Antibody Fv design against pyocin activator protein PrtN

The target is pyocin activator protein PrtN from Alteromonadaceae: MENITLSLLANFGSVIIPFKDIVDKYFNISFDTAVSQAKAGYISLDIFRLTNRQKAPYLVHVDDLSQLLQSKRQEASDNLYELTSTL

Starting Fv, numbered sequentially along each chain: VH: EVQLQQSGPELVKPGASVKMSCKASGYSLTQKYMHWVKQKPGQGLEWIGYINLLNGATKYNEKFKGKATLTSDKSSSTAYMELSSLTSEDSAVYYCARGFPLDYWGQGTLVTVSA VL: DIVMTQSPATLSVTPGDRVSLSCRASQSVGIRMHWYRQKSHESPRLLIKYAPTRTSGIPSRFSGSGSGSDFTLSINSVEPEDVGVYYCQNTVEPPPTFGSGTKLEIK

All structures and binding outcomes described here are computed predictions, not measurements.

1. Light-chain Y50G, in CDR-L2, lowers predicted affinity. Tyr50 lies against target Ser71, Gln74, Glu75 and Asp78 and hydrogen-bonds to Asp78. Glycine offers neither a ring to cover this helical surface nor a hydroxyl for the carboxylate, which may be why the mutant cannot be placed reliably. The starting Fv remains the working design.

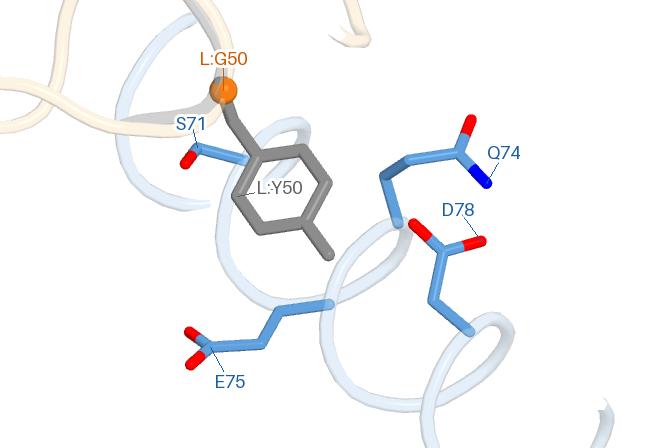
Light-chain Y50G laid onto the earlier pose, with the old side chain gray, the new residue orange and target Ser71, Gln74, Glu75 and Asp78 blue. Here and below, any dashes link polar atoms that lie close in one sampled model; the text goes by what most predictions agree on, which may be fewer bonds.

2. Heavy-chain L54H, in CDR-H2, leaves predicted affinity about level. Neither leucine nor histidine keeps steady contact with the target. Light-chain Arg32 stops packing against target Asp78 at no apparent cost, and the substitution is not kept.

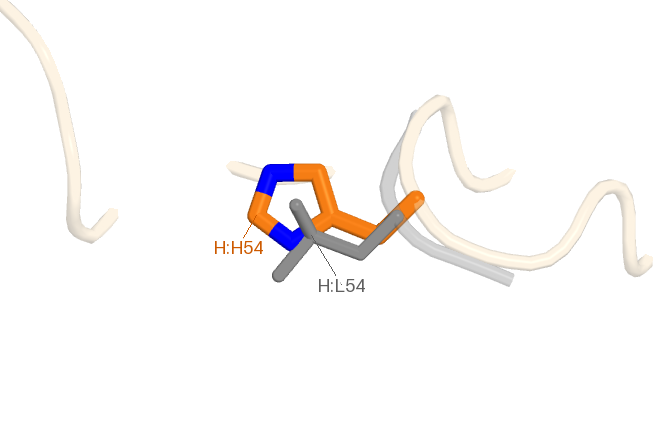
Heavy-chain L54H, with no target residue near enough to draw.

3. With heavy-chain F100V + light-chain E93P, the modelled interface improves. In CDR-H3, Phe100 packs against target Asp78, Glu82 and Leu87, whereas the smaller valine only grazes Glu75, Asp78, Asn79 and Glu82. Position 93 in CDR-L3 has no steady contact before or after. Heavy-chain Lys32 gains hydrogen bonds to the target backbone at Glu82, Leu83 and Ser85, which may outweigh lost packing, including that of light-chain Arg32 on target Asp78. Neither substitution can be credited alone, and both enter the working design.

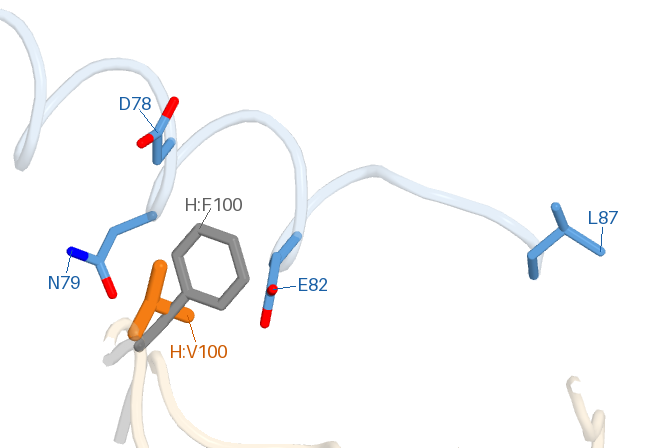
Heavy-chain F100V with target Asp78, Asn79, Glu82 and Leu87.

4. Light-chain K49E, in the framework, makes predicted affinity fall sharply. Lys49 rests against target Glu75 and forms a salt bridge with it, while the mutant has no dependable pose. Glutamate probably turns that attraction into repulsion, and Lys49 stays.

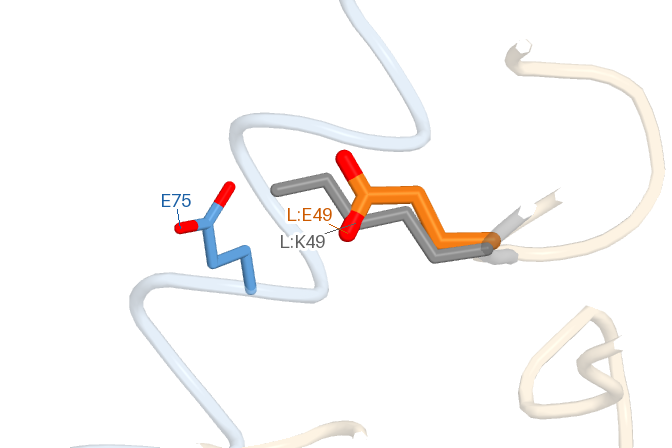
Light-chain K49E with target Glu75.

5. Light-chain R54L, in CDR-L2, is expected to hurt badly. Arg54 forms a salt bridge with target Asp46, and its backbone hydrogen-bonds to target Ser44. With leucine, no convincing binding arrangement emerges, plausibly because a hydrocarbon side chain cannot replace arginine's polar interactions with this target loop. Arg54 is retained.

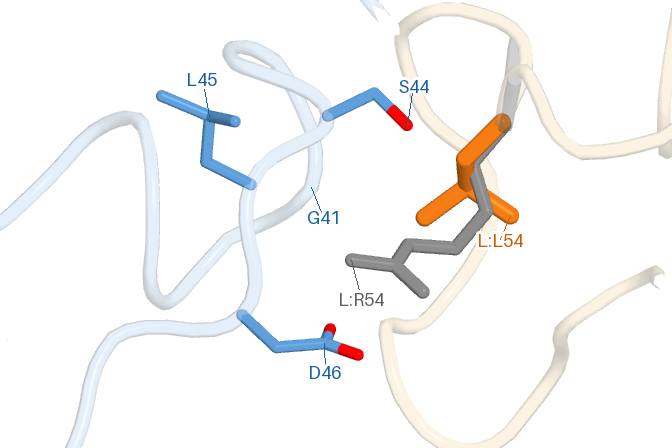
Light-chain R54L laid onto the earlier pose, with target Gly41, Ser44, Leu45 and Asp46.

6. Light-chain S56G, in CDR-L2, makes little difference to the modelled interaction. Serine and glycine both merely brush target Gly41 and Tyr42, so the hydroxyl seems to contribute little. The working design is unchanged.

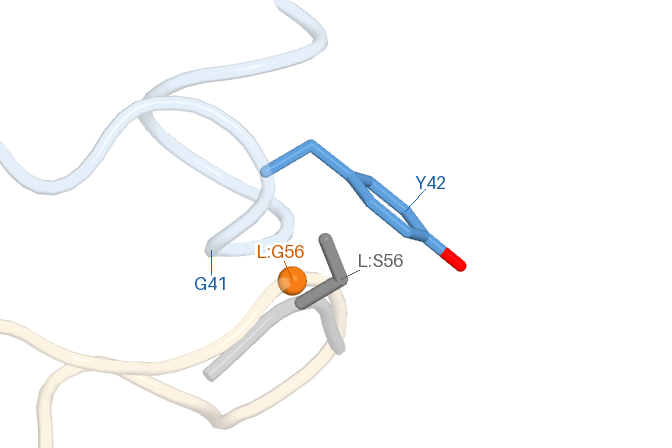
Light-chain S56G with target Gly41 and Tyr42.

7. Light-chain T53Q, in CDR-L2, makes the modelled interaction much stronger. Threonine hydrogen-bonds only to target Ser71; glutamine bonds to Ser71, Lys72 and Glu75 and packs against Ser71 and Lys72. Its longer reach and an amide that both donates and accepts hydrogen bonds probably suit this patch of mixed charge. Nearby, light-chain Ile31 gains packing on target Gln70 and Ser71, and light-chain Lys49 no longer sits close to the like-charged target Lys72. Some heavy-chain packing on target Leu83 and Leu87 is lost. Gln53 is carried forward.

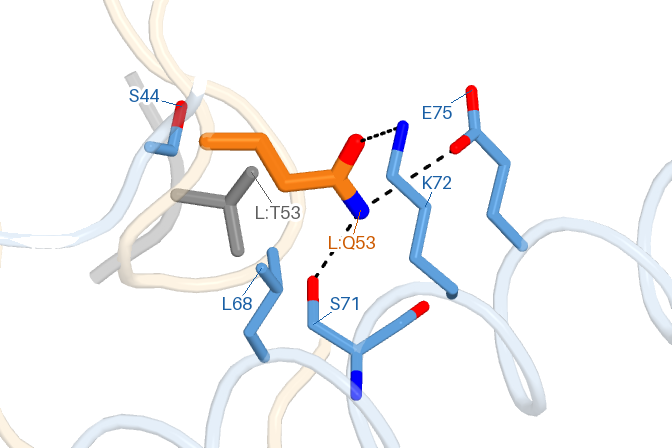
Light-chain T53Q with target Ser44, Leu68, Ser71, Lys72 and Glu75.

8. With light-chain I31Y, in CDR-L1, predicted affinity rises. Isoleucine packs against target Gln70, Ser71 and Gln74. Tyrosine covers Gln67, Gln70 and Ser71, hydrogen-bonds to Gln70 and bonds through its backbone to Gln74. A broad ring with a polar tip seems to fit this glutamine-rich surface. Light-chain Arg32 also gains a backbone hydrogen bond to target Gln74 and packing on Asp78, while light-chain Tyr50 and Gln53 stop packing against target Ser71. Tyr31 joins the working design.

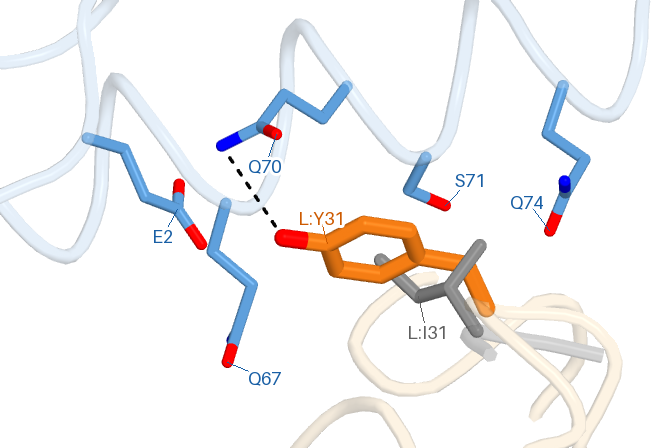
Light-chain I31Y with target Gln67, Gln70, Ser71 and Gln74.

9. Heavy-chain Q31G, in CDR-H1, is expected neither to help nor to hurt. Glutamine has no lasting target contact and glycine only skims target Glu82, so little is lost or gained. Gln31 stays.

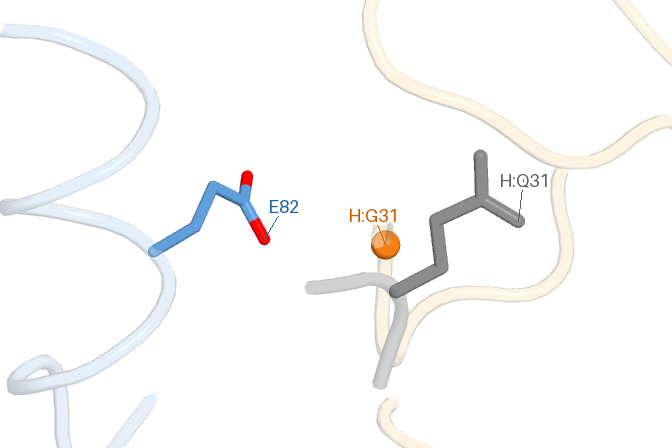
Heavy-chain Q31G with target Glu82.

10. With light-chain Y31D, the modelled interface deteriorates severely. Tyrosine's packing and hydrogen bonds along the target helix from Gln67 to Gln74 give way to an uncertain pose. Aspartate is probably too short to cover that surface, and its charge would be costly to bury. The working design keeps Tyr31.

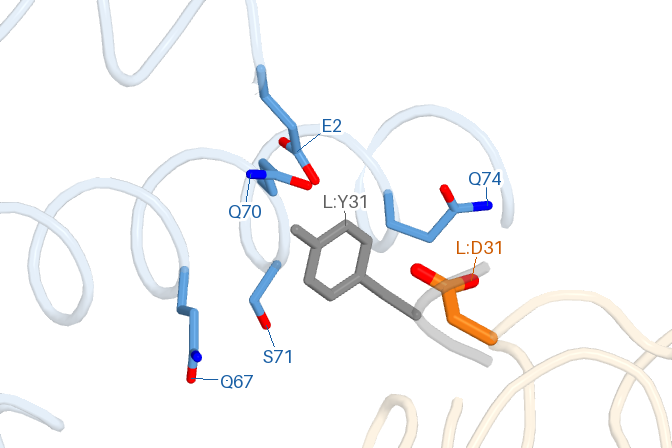
Light-chain Y31D with target Gln67, Gln70, Ser71 and Gln74.

11. Heavy-chain Q31H leaves predicted affinity essentially where it is. Histidine makes only glancing contact with target Glu82, where glutamine has nothing steady. Together with the glycine mutant, this suggests a tolerant position at the rim. The substitution is not adopted.

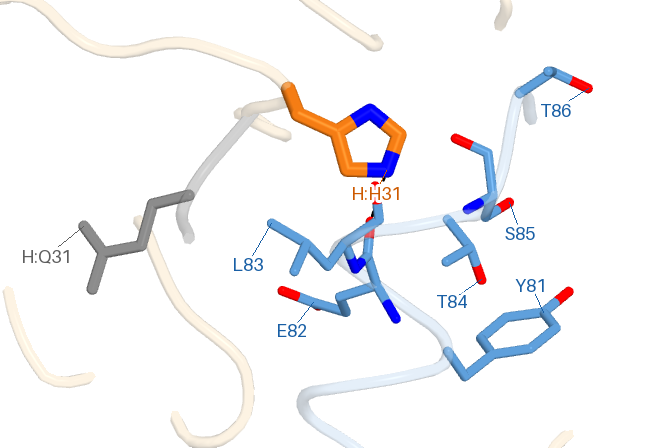
Heavy-chain Q31H, with the earlier binder laid onto the new pose beside target Tyr81 through Thr86.

12. Light-chain P52Q + R54Q, both in CDR-L2, make the modelled interaction weaker. Packing at position 52 shifts from target Gln67 and Ser71 to Leu68 and Ser71. In the working design, Arg54 now packs against target Gly41 and hydrogen-bonds to the backbone of Gly41 and Ile43; glutamine keeps only the bond from its own backbone to target Ser44. Hydrogen bonds from light-chain Arg32 and Ser60 to target Gln74 and Lys39, respectively, also disappear. Losing arginine is a plausible cause, given R54L, but the proline's share cannot be separated. Neither substitution is kept.

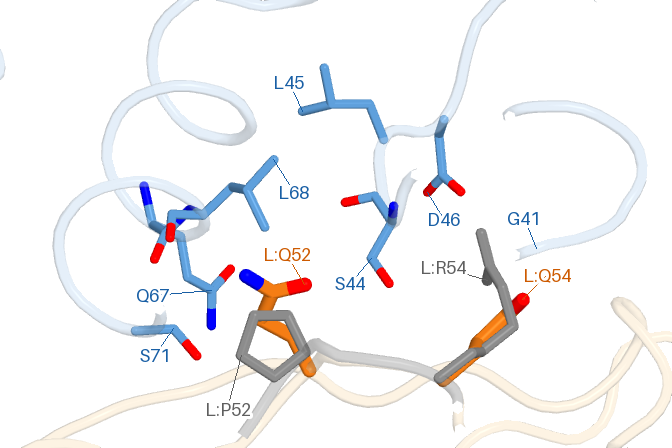
Light-chain P52Q + R54Q with target Gly41, Ser44, Asp46, Gln67, Leu68 and Ser71.

13. With light-chain Q53E, predicted affinity falls steeply. Glutamate keeps the hydrogen bond to target Ser71 and forms a salt bridge with Lys72, but puts a negative charge beside Glu75, where glutamine makes a hydrogen bond. Backbone hydrogen bonds from light-chain Arg32, Tyr50 and Gly66 to the target are lost too. The side chains are similar in shape, so repulsion and the missing donor probably outweigh the new salt bridge. Gln53 remains.

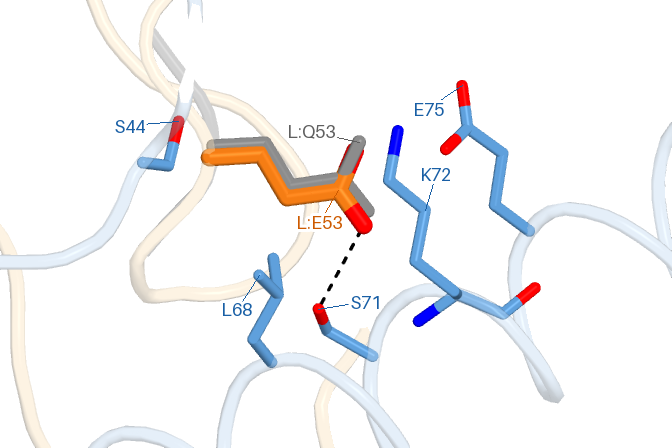
Light-chain Q53E with target Ser44, Leu68, Ser71, Lys72 and Glu75.

14. Light-chain Y31W gives a modelled interaction of similar strength. Tryptophan lies against target Gln67, Gln70, Ser71 and Gln74 without tyrosine's hydrogen bonds, and other contacts lapse, including the bond from heavy-chain Tyr33 to target Ser85. This suggests that aromatic coverage matters more here than the hydroxyl. Tyr31 is retained.

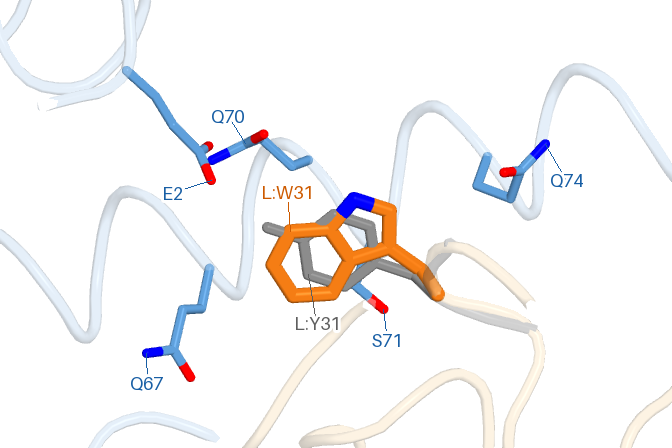
Light-chain Y31W with target Gln67, Gln70, Ser71 and Gln74.

15. Light-chain G30Q + Y50L is expected to hurt greatly. Gly30, in CDR-L1, hardly reaches target Gln74, whereas Tyr50 packs along Gln74, Glu75 and Asp78 and hydrogen-bonds to Asp78 and, through its backbone, Ser71. The mutant has no trustworthy pose. Loss of the tyrosine would fit the Y50G result, although a larger residue at position 30 may contribute. Both substitutions are dropped.

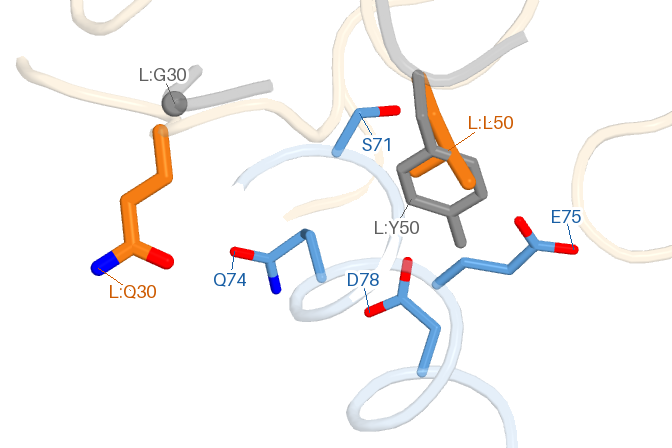
Light-chain G30Q + Y50L with target Ser71, Gln74, Glu75 and Asp78.

16. With light-chain G30A, predicted affinity holds roughly steady. Alanine, like glycine, only grazes target Gln74, which gains packing from light-chain Tyr31 and loses its bond to the backbone of light-chain Arg32. A methyl group appears to fit without benefit, and Gly30 stays.

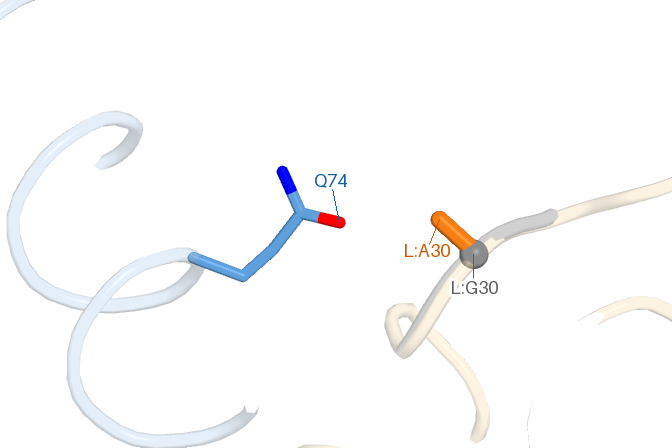
Light-chain G30A with target Gln74.

17. Heavy-chain L29R, in CDR-H1, has no appreciable effect on predicted affinity. Neither residue engages the target consistently, so the added charge apparently finds no partner there. The substitution is not carried forward.

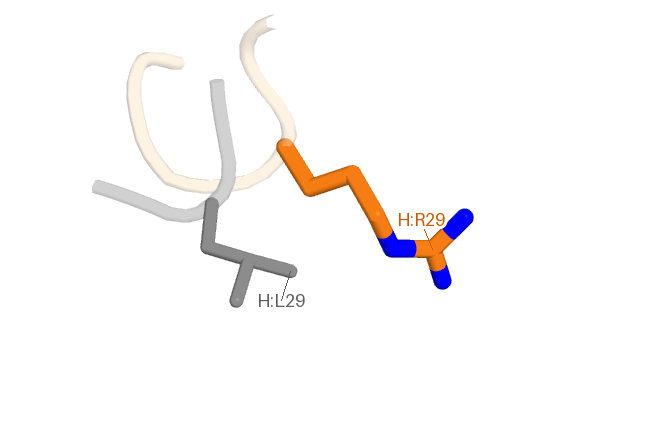
Heavy-chain L29R, with no target residue near enough to draw.

The best design overall is the mutant from trial 8, carrying heavy-chain F100V and light-chain I31Y + T53Q + E93P. Its predicted affinity is far above that of the starting Fv, and its interface is modelled with confidence.

Final Fv: VH: EVQLQQSGPELVKPGASVKMSCKASGYSLTQKYMHWVKQKPGQGLEWIGYINLLNGATKYNEKFKGKATLTSDKSSSTAYMELSSLTSEDSAVYYCARGVPLDYWGQGTLVTVSA VL: DIVMTQSPATLSVTPGDRVSLSCRASQSVGYRMHWYRQKSHESPRLLIKYAPQRTSGIPSRFSGSGSGSDFTLSINSVEPEDVGVYYCQNTVPPPPTFGSGTKLEIK

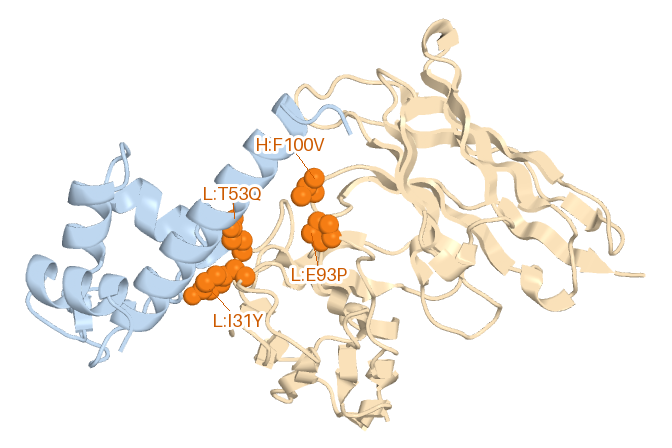
The final complex, with the target pale blue, the binder pale orange and side chains that differ from the start as orange spheres.

The predictions favor a light chain that covers the target helix from Gln67 to Asp78 with aromatic rings and well-matched polar groups. That means tyrosine or tryptophan at position 31, Tyr50 against target Asp78, and a neutral Gln53 linking target Ser71, Lys72 and Glu75. They also favor light-chain Lys49 opposite target Glu75 and light-chain Arg54 at the target loop from Gly41 to Asp46. Light-chain Arg32 pairs with target Asp78, and heavy-chain Lys32 and Tyr33 hold the target's end from Glu82 to Leu87, though these positions are untested by substitution. Heavy-chain Val100 and light-chain Pro93 are supported only as a pair.

The predictions disfavor acidic residues at light-chain positions 31, 49 and 53, and every tested mutant that removes light-chain Tyr50 or Arg54. The single substitutions tried away from the main contacts, at heavy-chain 29, 31 and 54 and light-chain 30 and 56, leave predicted affinity about the same.